The target was a DUF1273 family protein from an Oscillospiraceae bacterium.

Target sequence: MISKKEVPGVKICCFTGHRTIAPTTRTYLVALLNKTLEDLIADGFTEFRTGGARGFDTLAALSVLALRQKHPHVRLCLYLPCRDQTKDWPLGDHVIFENILKQADEVHYLFPTYEKGCMHARNRALVDGSDLCIAYLTENRGGTLYTCSYALKQGVALLNLYDKLS

Starting nanobody, numbered sequentially rather than by an antibody scheme: QVQLVESGGGLVQAGGSLRLSCAASGSSIRHSQMGWYRQAPGKQRELVAAISYGGLTVYADSVKGRFTLSRDNAKNTVYLQMNSLKPEDTAVYYCNVATYNSYWGQGTQVTVSS

Computed backbone of the complex, before any changes:
Amino acid sequence: MISKKEVPGVKICCFTGHRTIAPTTRTYLVALLNKTLEDLIADGFTEFRTGGARGFDTLAALSVLALRQKHPHVRLCLYLPCRDQTKDWPLGDHVIFENILKQADEVHYLFPTYEKGCMHARNRALVDGSDLCIAYLTENRGGTLYTCSYALKQGVALLNLYDKLS
Amino acid sequence: QVQLVESGGGLVQAGGSLRLSCAASGSSIRHSQMGWYRQAPGKQRELVAAISYGGLTVYADSVKGRFTLSRDNAKNTVYLQMNSLKPEDTAVYYCNVATYNSYWGQGTQVTVSS
């Protein structure tokens, strides 16, 4: 099928993962994620796409922003299902999301408000055109499984960080 | 530096079977996605089957139920069992190994005669 990437030489990484991360795992996951991102940046990756969800998406976004301080060419791009995704979130999570939103280099809303199927549409948009999908998939179910399966189907390489932690 | 060793192609009558294998070695391929693509003359290369390190597997609709992809993680080797072969399966089959970068084999011809 036709590649979705339109700029030669730009390497794109997207993220997908569960919204809950066990506290005992978090420190190891963050360390592995940071090392993985440094390796990707050294290998020419410049665009990093997150879905804006809690959990792994938030960890990935924060890690990209931190590394952008050392690597100013790195870009964080958010792919959001709708504008009101956070309306029911705890205040702390909402504040963290808004800080990420303000710092992102690009923000893409798939729909203005929630619609049936918007999460899957966001997940497909996240993967389309990416060269690599970094995952945190611990159980073969849910939206993370959907996105991982879609990436494989589209020929986007899949690296599940859970495989490295186990 | 990544090395790919492909084997198992050849000529077979319709209804027959072939088993392709691809072994990968080299730095930076641990935890890789592996799989097979194919390209018939005059057509674009298409996915046949892919498997993640953790075993998540996808198939093209045209081969589902007839082809089985499996993986030996200790050897970084994938096997494509192709059963009930049809003339339309005739193509050059390419092994793919992907992590941060994508690596391709030289291809092996599969020809299915009627």
């Amino acid at each position: 099928m036709i590649s979705k990437k339109e700029v030669p030489g730009v390497k794109i990484c997207c993220f997908t993962g569960h919204r809950t991360i066990a506290p005992t795992t978090r420190t190891y996951l963050v360390a592995l994620l940071n090392k993985t991102l440094e390796d990707l940046i050294a290998d020419g990756f410049t665009e990093f796409r997150t879905g804006g969800a809690r959990g792994f998406d938030t960890l990935a976004a924060l890690s990209v922003l931190a590394l952008r301080q050392k690597h100013p060419h790195v870009r964080l791009c958010l792919y959001l299902p709708c504008r009101d995704q956070t309306k029911d979130w705890p205040l702390g999570d909402h504040v963290i999301f808004e800080n990420i939103l303000k710092q992102a280099d690009e923000v893409h809303y798939l729909f203005p408000t929630y619609e049936k199927g918007c999460m899957h549409a966001r997940n497909r948009a996240l993967v389309d055109g990416s060269d690599l999908c970094i995952a945190y998939l611990t159980e073969n179910r849910g939206g993370t499984l959907y996105t991982c399966s879609y990436a494989l189907k589209q020929g986007v390489a899949l690296l599940n960080l859970y495989d490295k932690l186990s | 530096q990544v090395q790919l060793v492909e084997s198992g192609g050849g000529l077979v009558q319709a209804g027959g079977s072939l088993r392709l294998s691809c072994a990968a070695s080299g730095s930076s391929i641990r935890h890789s996605q592996m799989g097979w693509y194919r390209q018939a003359p005059g057509k674009q290369r298409e996915l046949v089957a892919a498997i993640s390190y953790g075993g998540l597997t996808v198939y093209a609709d045209s081969v589902k139920g007839r082809f089985t992809l499996s993986r030996d993680n200790a050897k970084n080797t994938v096997y494509l069992q192709m059963n009930s072969l049809k003339p339309e399966d005739t193509a050059v089959y390419y092994c793919n190994v992907a992590t941060y970068n994508s690596y391709w084999g030289q291809g092996t011809q599969v020809t299915v005669s009627s």

All structures and binding effects described here were computed, and none was measured.

## Variant 1: Positions 53 and 58

The binder's Tyr53→Phe and Val58→Tyr mutations both lay in CDR2. Tyr53 had rested against target Asp163, and Val58 against target Leu152 and Lys153. For this pair, the model expected binding to fall steeply, and the starting design remained the baseline. The complex could not be modelled reliably. Phenylalanine lacks a hydroxyl that may suit an acidic neighbour, and tyrosine may have been too large for valine's place.

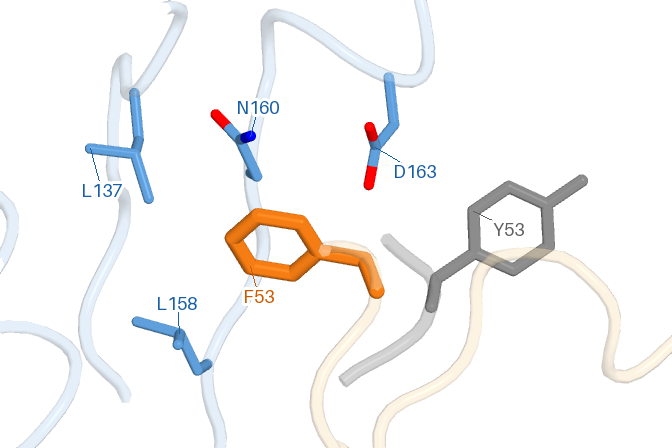
Tyr53→Phe near target Asn160 and Asp163, with the old side chain gray, the new one orange and target residues blue. Throughout, dashed lines are the polar contacts of just the one model drawn; some don't hold up in repeat predictions, and the text doesn't count them.

## Variant 2: Positions 52 and 56

Ser52→Gly and Leu56→Asp also altered CDR2. Ser52 had grazed target Leu152 and Leu158, while Leu56 had lain against target Leu145, Cys148 and Leu152. The variant was predicted to be strongly affinity-reducing and was set aside. No dependable binding geometry emerged. A carboxylate pays heavily for shedding water against a nonpolar patch, making Asp56 the likelier cause, although glycine may also have loosened the loop.

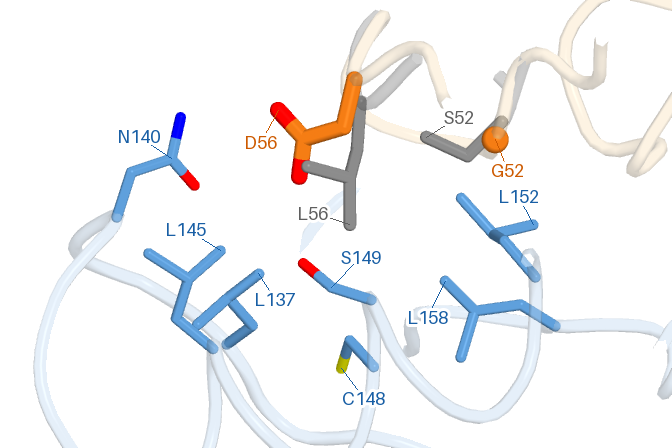
Leu56→Asp and Ser52→Gly, overlaid on the baseline pose, near target Leu145, Cys148, Leu152 and Leu158.

## Variant 3: Positions 54 and 99

Gly54→Tyr in CDR2 was paired with Thr99→Ile in CDR3. The backbone of Gly54 had hydrogen-bonded to target Asp163, and Thr99 had only brushed target Leu132 and Ala157. The computed classification was sharply affinity-reducing, so the baseline stood. The binder's placement became uncertain. Glycine permits backbone angles that other residues resist, and tyrosine may have distorted the turn presenting that hydrogen bond.

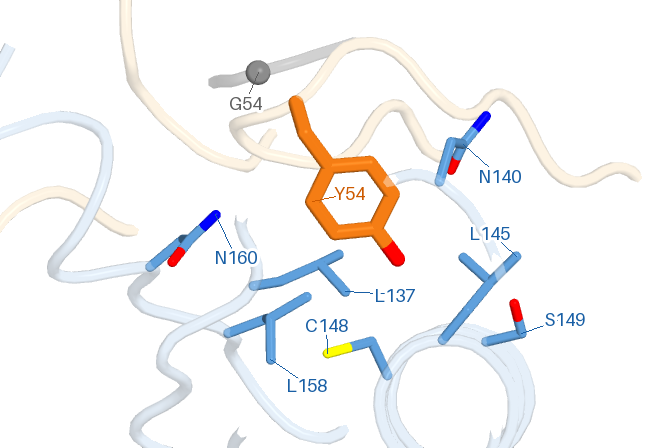
Gly54→Tyr near target Leu137, Leu145, Leu158 and Asn160.

## Variant 4: Positions 100 and 101

Tyr100→Leu and Asn101→Asp changed adjacent CDR3 residues. Tyr100 had contacted target Asp39 and Leu40, and Asn101 had hydrogen-bonded to target Lys11 and Asp43. Under these mutations, predicted affinity went far down, and neither was kept. The model found no convincing complex. Asparagine can both donate and accept hydrogen bonds, whereas aspartate would probably repel target Asp43. Leucine also gave up the reach and hydroxyl of tyrosine.

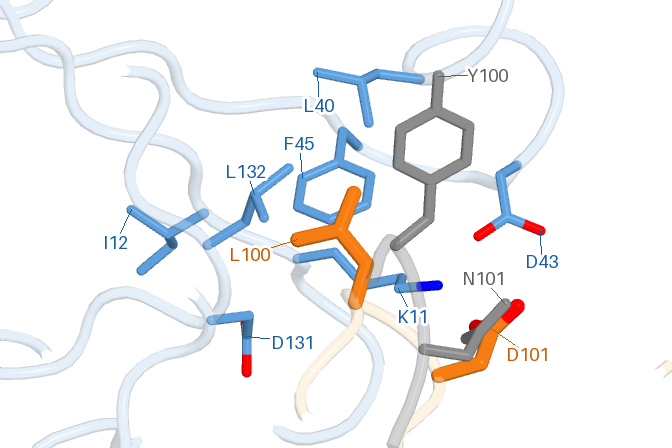
Tyr100→Leu and Asn101→Asp, overlaid on the baseline pose, near target Lys11, Leu40 and Asp43.

## Variant 5: Positions 100 and 101

Through Tyr100→Asn and Asn101→Lys, the binder was modified at the same two residues, which had faced target Asp39 and Leu40, and Lys11 and Asp43, respectively. Its predicted affinity fell markedly, and the baseline was retained.

Asn100 only skimmed target Leu40, Asp43, Phe45 and Leu132, while Lys101 sat near the like charge of target Lys11. The binder shifted: its Gln33 and Tyr37 gained hydrogen bonds to the target backbone, but its His31 left target Asp163 and Lys164. A site flanked by opposite charges may best suit a neutral residue at binder position 101.

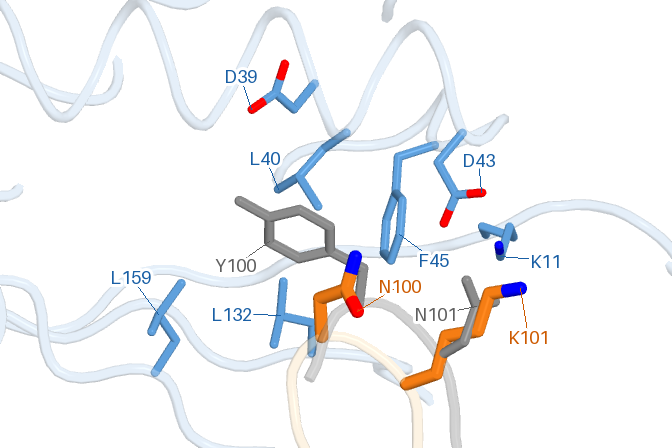
Tyr100→Asn and Asn101→Lys near target Lys11, Asp39, Leu40 and Asp43.

## Variant 6: Positions 56 and 100

Leu56→Met replaced the binder's contact with target Leu145, Cys148 and Leu152, and Tyr100→Asn its contact with target Asp39 and Leu40. The model expected binding to drop severely, and both were discarded. No trustworthy structure resulted. Methionine preserves nonpolar character, so suspicion fell more on the lost aromatic ring, though the effects could not be separated.

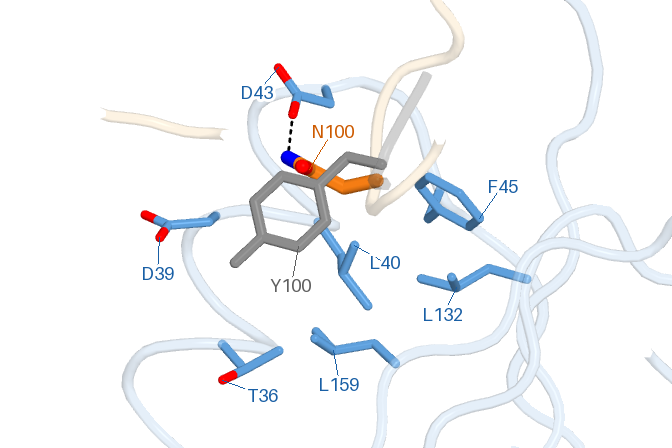
Tyr100→Asn near target Asp39, Leu40, Phe45 and Leu132.

## Variant 7: Positions 50 and 101

Ala50→Leu enlarged a CDR2 residue in faint contact with target Leu152, and Asn101→Tyr replaced the hydrogen-bonding partner of target Lys11 and Asp43. In the modelled complex, the pair was strongly affinity-reducing, leaving the baseline unchanged. The docking arrangement was unresolved. Either larger side chain may have crowded the interface, and tyrosine probably could not reproduce the short amide's bonds.

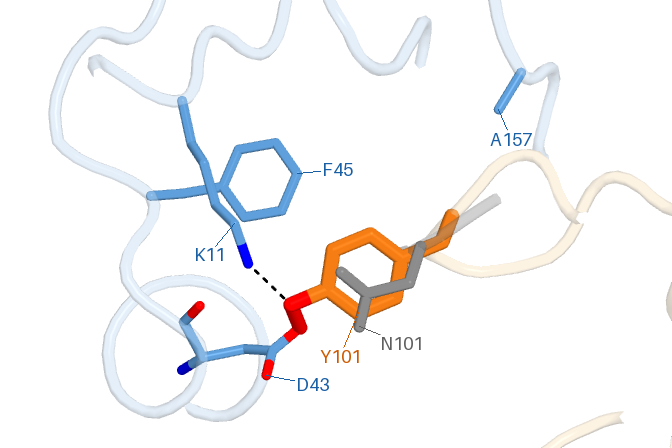
Asn101→Tyr near target Lys11, Asp43 and Phe45.

## Variant 8: Positions 54 and 100

Gly54→Asn altered the residue whose backbone bonded to target Asp163, and Tyr100→Thr the one lying against target Asp39 and Leu40. The prediction classed this variant as heavily affinity-reducing, and it was dropped. Its orientation on the target was unreliable. Asparagine often substitutes for glycine in turns, but here either it fitted poorly or threonine was too short to replace the ring.

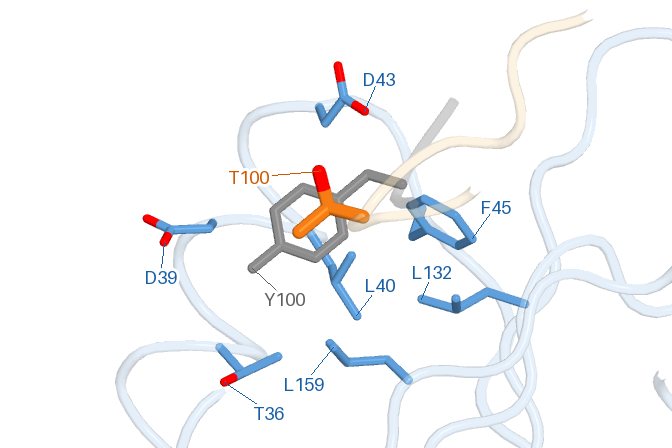
Tyr100→Thr near target Asp39, Leu40 and Asp43.

## Variant 9: Positions 31 and 33

His31→Lys and Gln33→Leu lay in CDR1. His31 had touched target Asp163 and Lys164. Gln33 had touched target Leu152 and Ala157 and hydrogen-bonded to the backbone of target Leu158. Under these mutations, computed affinity went down steeply, so the baseline stayed. No credible pose was obtained. Leucine's side chain cannot supply that hydrogen bond, and lysine may have been repelled by target Lys164.

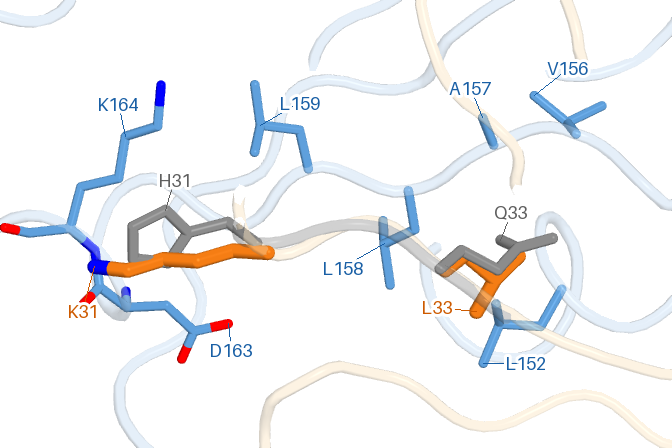
His31→Lys and Gln33→Leu, overlaid on the baseline pose, near target Leu152, Leu158, Asp163 and Lys164.

## Variant 10: Positions 50 and 100

Ala50→Lys and Tyr100→Arg placed positive charges where the binder had grazed target Leu152 and rested against target Asp39 and Leu40. With these modifications, its predicted affinity fell greatly, and neither was adopted. The model could not position the binder with confidence. Arginine might have paired with nearby acids, but both long, charged side chains also faced leucines, probably an unfavourable setting.

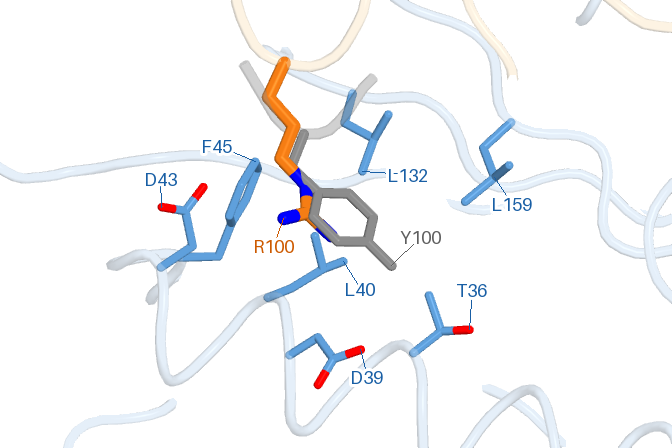
Tyr100→Arg near target Asp39, Leu40 and Asp43.

## Variant 11: Positions 31 and 34

His31→Tyr and Met34→Phe changed CDR1. His31 had lain against target Asp163 and Lys164, while Met34 had no persistent target contact. The model expected binding to rise, and this variant became the baseline.

Tyr31 kept both neighbours, and Phe34 stayed off the interface. Elsewhere, binder Ala50 settled against target Leu152, although binder Lys64 approached the like charge of target Lys153. The larger ring at 31 may have covered the hydrocarbon stem of target Lys164 better, or Phe34 may have supported the loop from within.

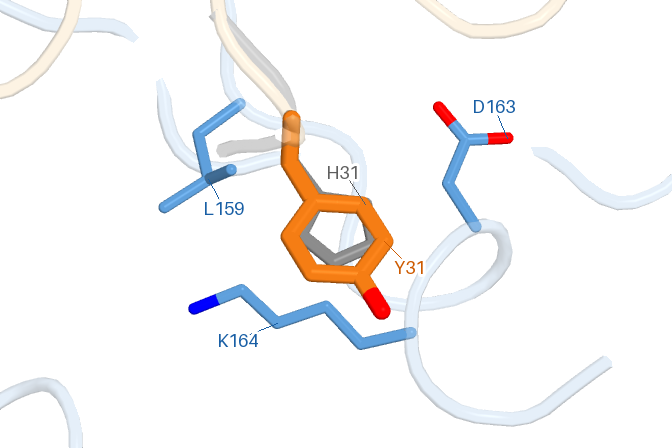
His31→Tyr near target Leu159, Asp163 and Lys164.

## Variant 12: Positions 31 and 98

Tyr31→Phe removed the hydroxyl from the ring touching target Asp163 and Lys164. Ala98→Arg lengthened a CDR3 residue that now only brushed target Ala157. The variant was predicted to be roughly affinity-neutral and was not carried forward.

Phe31 kept the same contacts. Arg98 lay along target Gly155 and Ala157, hydrogen-bonding to the backbone of the former, and binder Ser52 replaced Ala50 against target Leu152. Either both mutations mattered little or their effects cancelled.

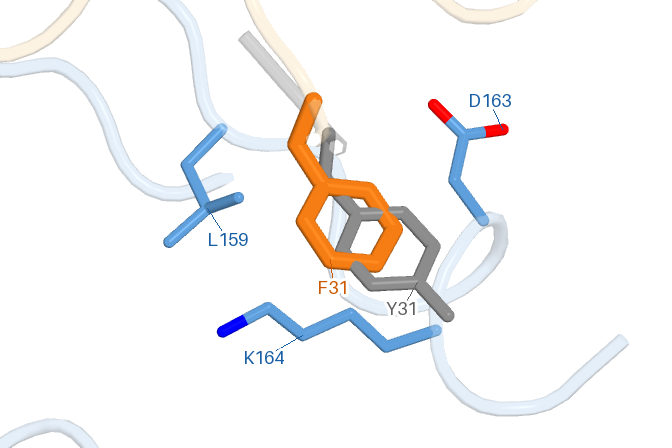
Tyr31→Phe near target Leu159, Asp163 and Lys164.

## Variant 13: Positions 33 and 98

Gln33→Asp was combined with Ala98→Arg. Gln33 had contacted target Leu152 and Ala157 and bonded to the backbone of target Leu158, while Ala98 had grazed target Ala157. The computed classification was affinity-enhancing, and both mutations entered the baseline.

Asp33 retained the backbone bond and lay against target Leu152 and Leu158. Arg98 contacted target Gly155 and Ala157 and bonded to the backbone of target Leu152. Binder Ser52 again displaced Ala50 as a contact, and binder Asp61 lost its salt bridge to target Lys153. Aspartate accepts hydrogen bonds and arginine donates them, so together they may have complemented the exposed target backbone. Since Arg98 had brought no net gain alongside Phe31, it could not be credited alone.

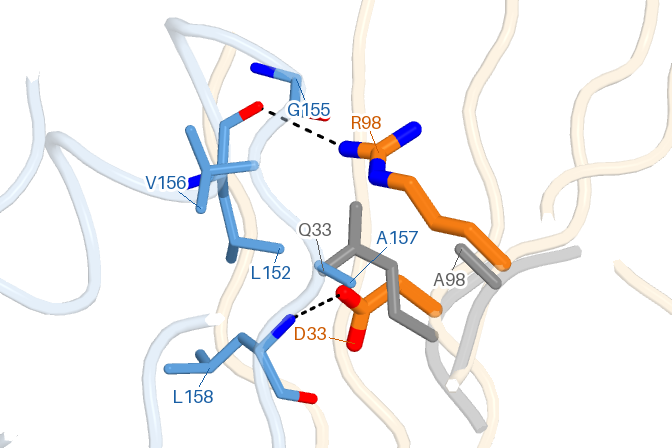
Gln33→Asp and Ala98→Arg near target Leu152, Gly155, Ala157 and Leu158.

## Variant 14: Positions 31 and 98

Tyr31→Glu and Arg98→Asp introduced acids. Tyr31 had touched target Asp163 and Lys164, and Arg98 had touched target Gly155 and Ala157 while bonding to the backbone of target Leu152. Under these mutations, predicted affinity went down drastically, and the baseline was kept. The complex was poorly defined. Glu31 may have repelled target Asp163, and Asp98 could not donate a hydrogen bond to a backbone carbonyl.

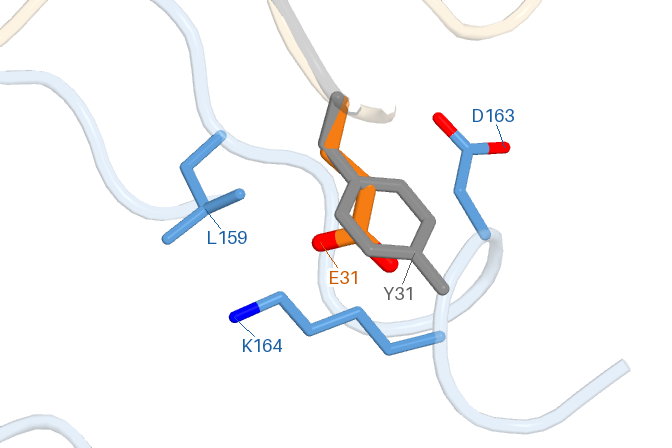
Tyr31→Glu, overlaid on the baseline pose, near target Leu159, Asp163 and Lys164.

## Variant 15: Positions 58 and 98

Through Val58→Asp and Arg98→Leu, the binder was modified where it had met target Ser149, Leu152 and Lys153, and where arginine had reached the backbone of target Leu152. Its computed affinity fell sharply, and the pair was rejected. No reliable pose remained. Any attraction between Asp58 and target Lys153 may have been outweighed by placing charge against target Leu152, while Leu98 lacked arginine's hydrogen-bonding group.

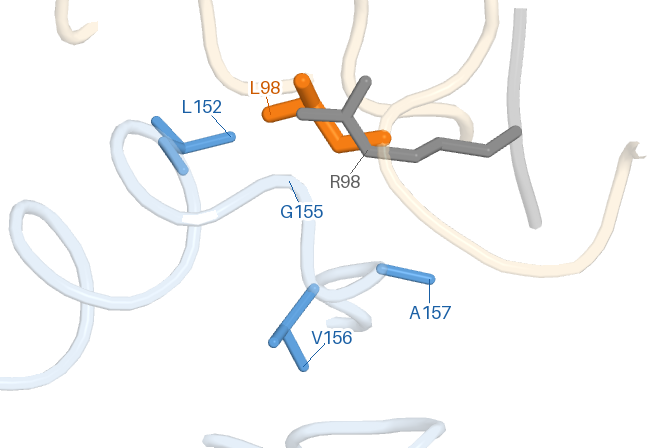
Arg98→Leu, overlaid on the baseline pose, near target Leu152, Gly155 and Ala157.

## Variant 16: Positions 28 and 52

Ser28→Gly changed a CDR1 residue without lasting target contact, and Ser52→Asn a CDR2 residue resting on target Leu152. The model expected binding to rise, and the variant became the new baseline.

Gly28 remained clear of the target, while Asn52 reached both target Leu152 and Leu158. Binder Ala50 returned to target Leu152, the backbone of binder Gly54 again bonded to target Asp163, and binder Tyr100 gained a hydrogen bond to target Asp43. Binder Tyr31 lost contact with target Asp163. Asparagine may have filled the space better than serine, though a contribution from Gly28 could not be excluded.

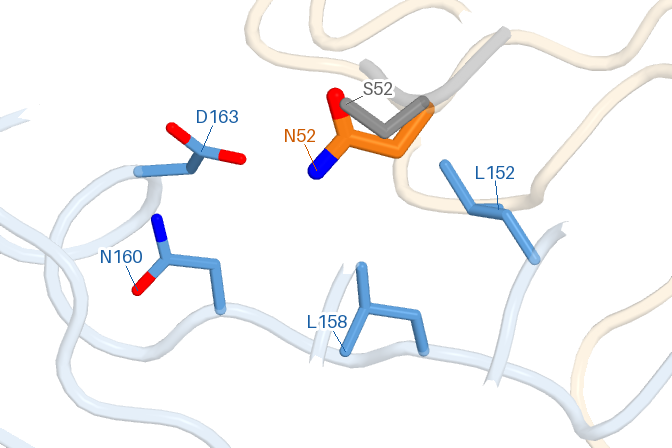
Ser52→Asn near target Leu152, Leu158, Asn160 and Asp163.

## Variant 17: Positions 31 and 99

Tyr31→Leu replaced the ring against target Lys164, and Thr99→Gly removed a side chain lightly touching target Leu132 and Ala157. The variant was predicted to be affinity-reducing and was not retained.

Leu31 contacted target Leu159 and Lys164, and Gly99 still skimmed the same neighbours. However, binder Tyr100 lost its bond to target Asp43 and its contacts with target Phe45 and Leu132. Glycine may have loosened CDR3, suggesting that a residue with little direct contact can matter by positioning its neighbour. Leu31 may also have contributed.

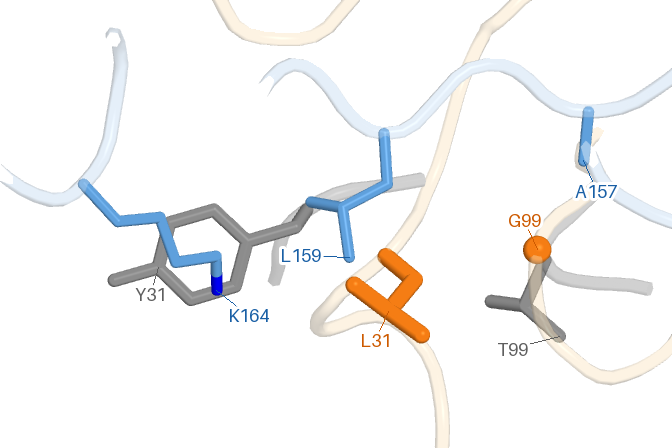
Tyr31→Leu and Thr99→Gly, with the baseline binder overlaid on the new pose, near target Ala157, Leu159 and Lys164.

## The final design

Variant 16 was the best overall, with a confidently modelled interface and far better predicted binding than the start. It carried Ser28→Gly, His31→Tyr, Gln33→Asp, Met34→Phe, Ser52→Asn and Ala98→Arg.

Final sequence: QVQLVESGGGLVQAGGSLRLSCAASGSGIRYSDFGWYRQAPGKQRELVAAINYGGLTVYADSVKGRFTLSRDNAKNTVYLQMNSLKPEDTAVYYCNVRTYNSYWGQGTQVTVSS

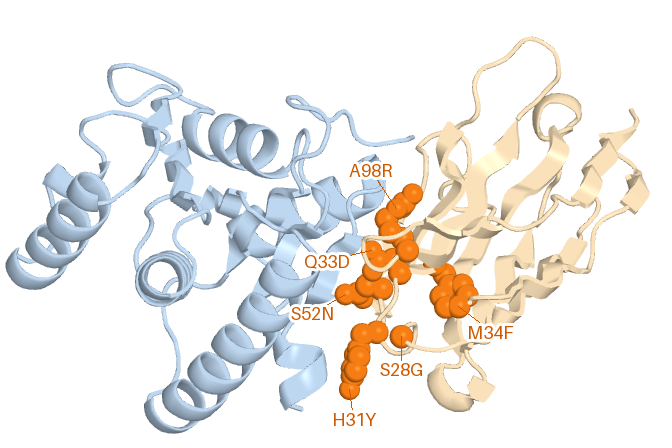
The final complex, with the target pale blue, the binder pale orange and side chains differing from the start as orange spheres.

The predictions favoured a binder that covered target Leu152 and its neighbours with nonpolar Ala50, Leu56 and Val58, supported by Asn52 and by framework Leu47 against target Lys153. They favoured hydrogen-bonding partners for the target backbone: binder Asp33 at Leu158 and binder Arg98 at Gly155 or Leu152. Near target Asp163 and Lys164, they favoured aromatic residues at binder positions 31 and 53, with glycine at 54. In CDR3, they favoured Tyr100 against target Leu40, Asp43, Phe45 and Leu132, flanked by Thr99 and neutral Asn101.

Because mutations came in pairs, individual preferences remained inferences. The predictions argued against charge at binder positions 31, 50, 56, 58 and 101, added bulk at 50, 54 and 58, loss of hydrogen bonding at 33, and any of the tested replacements for Tyr100.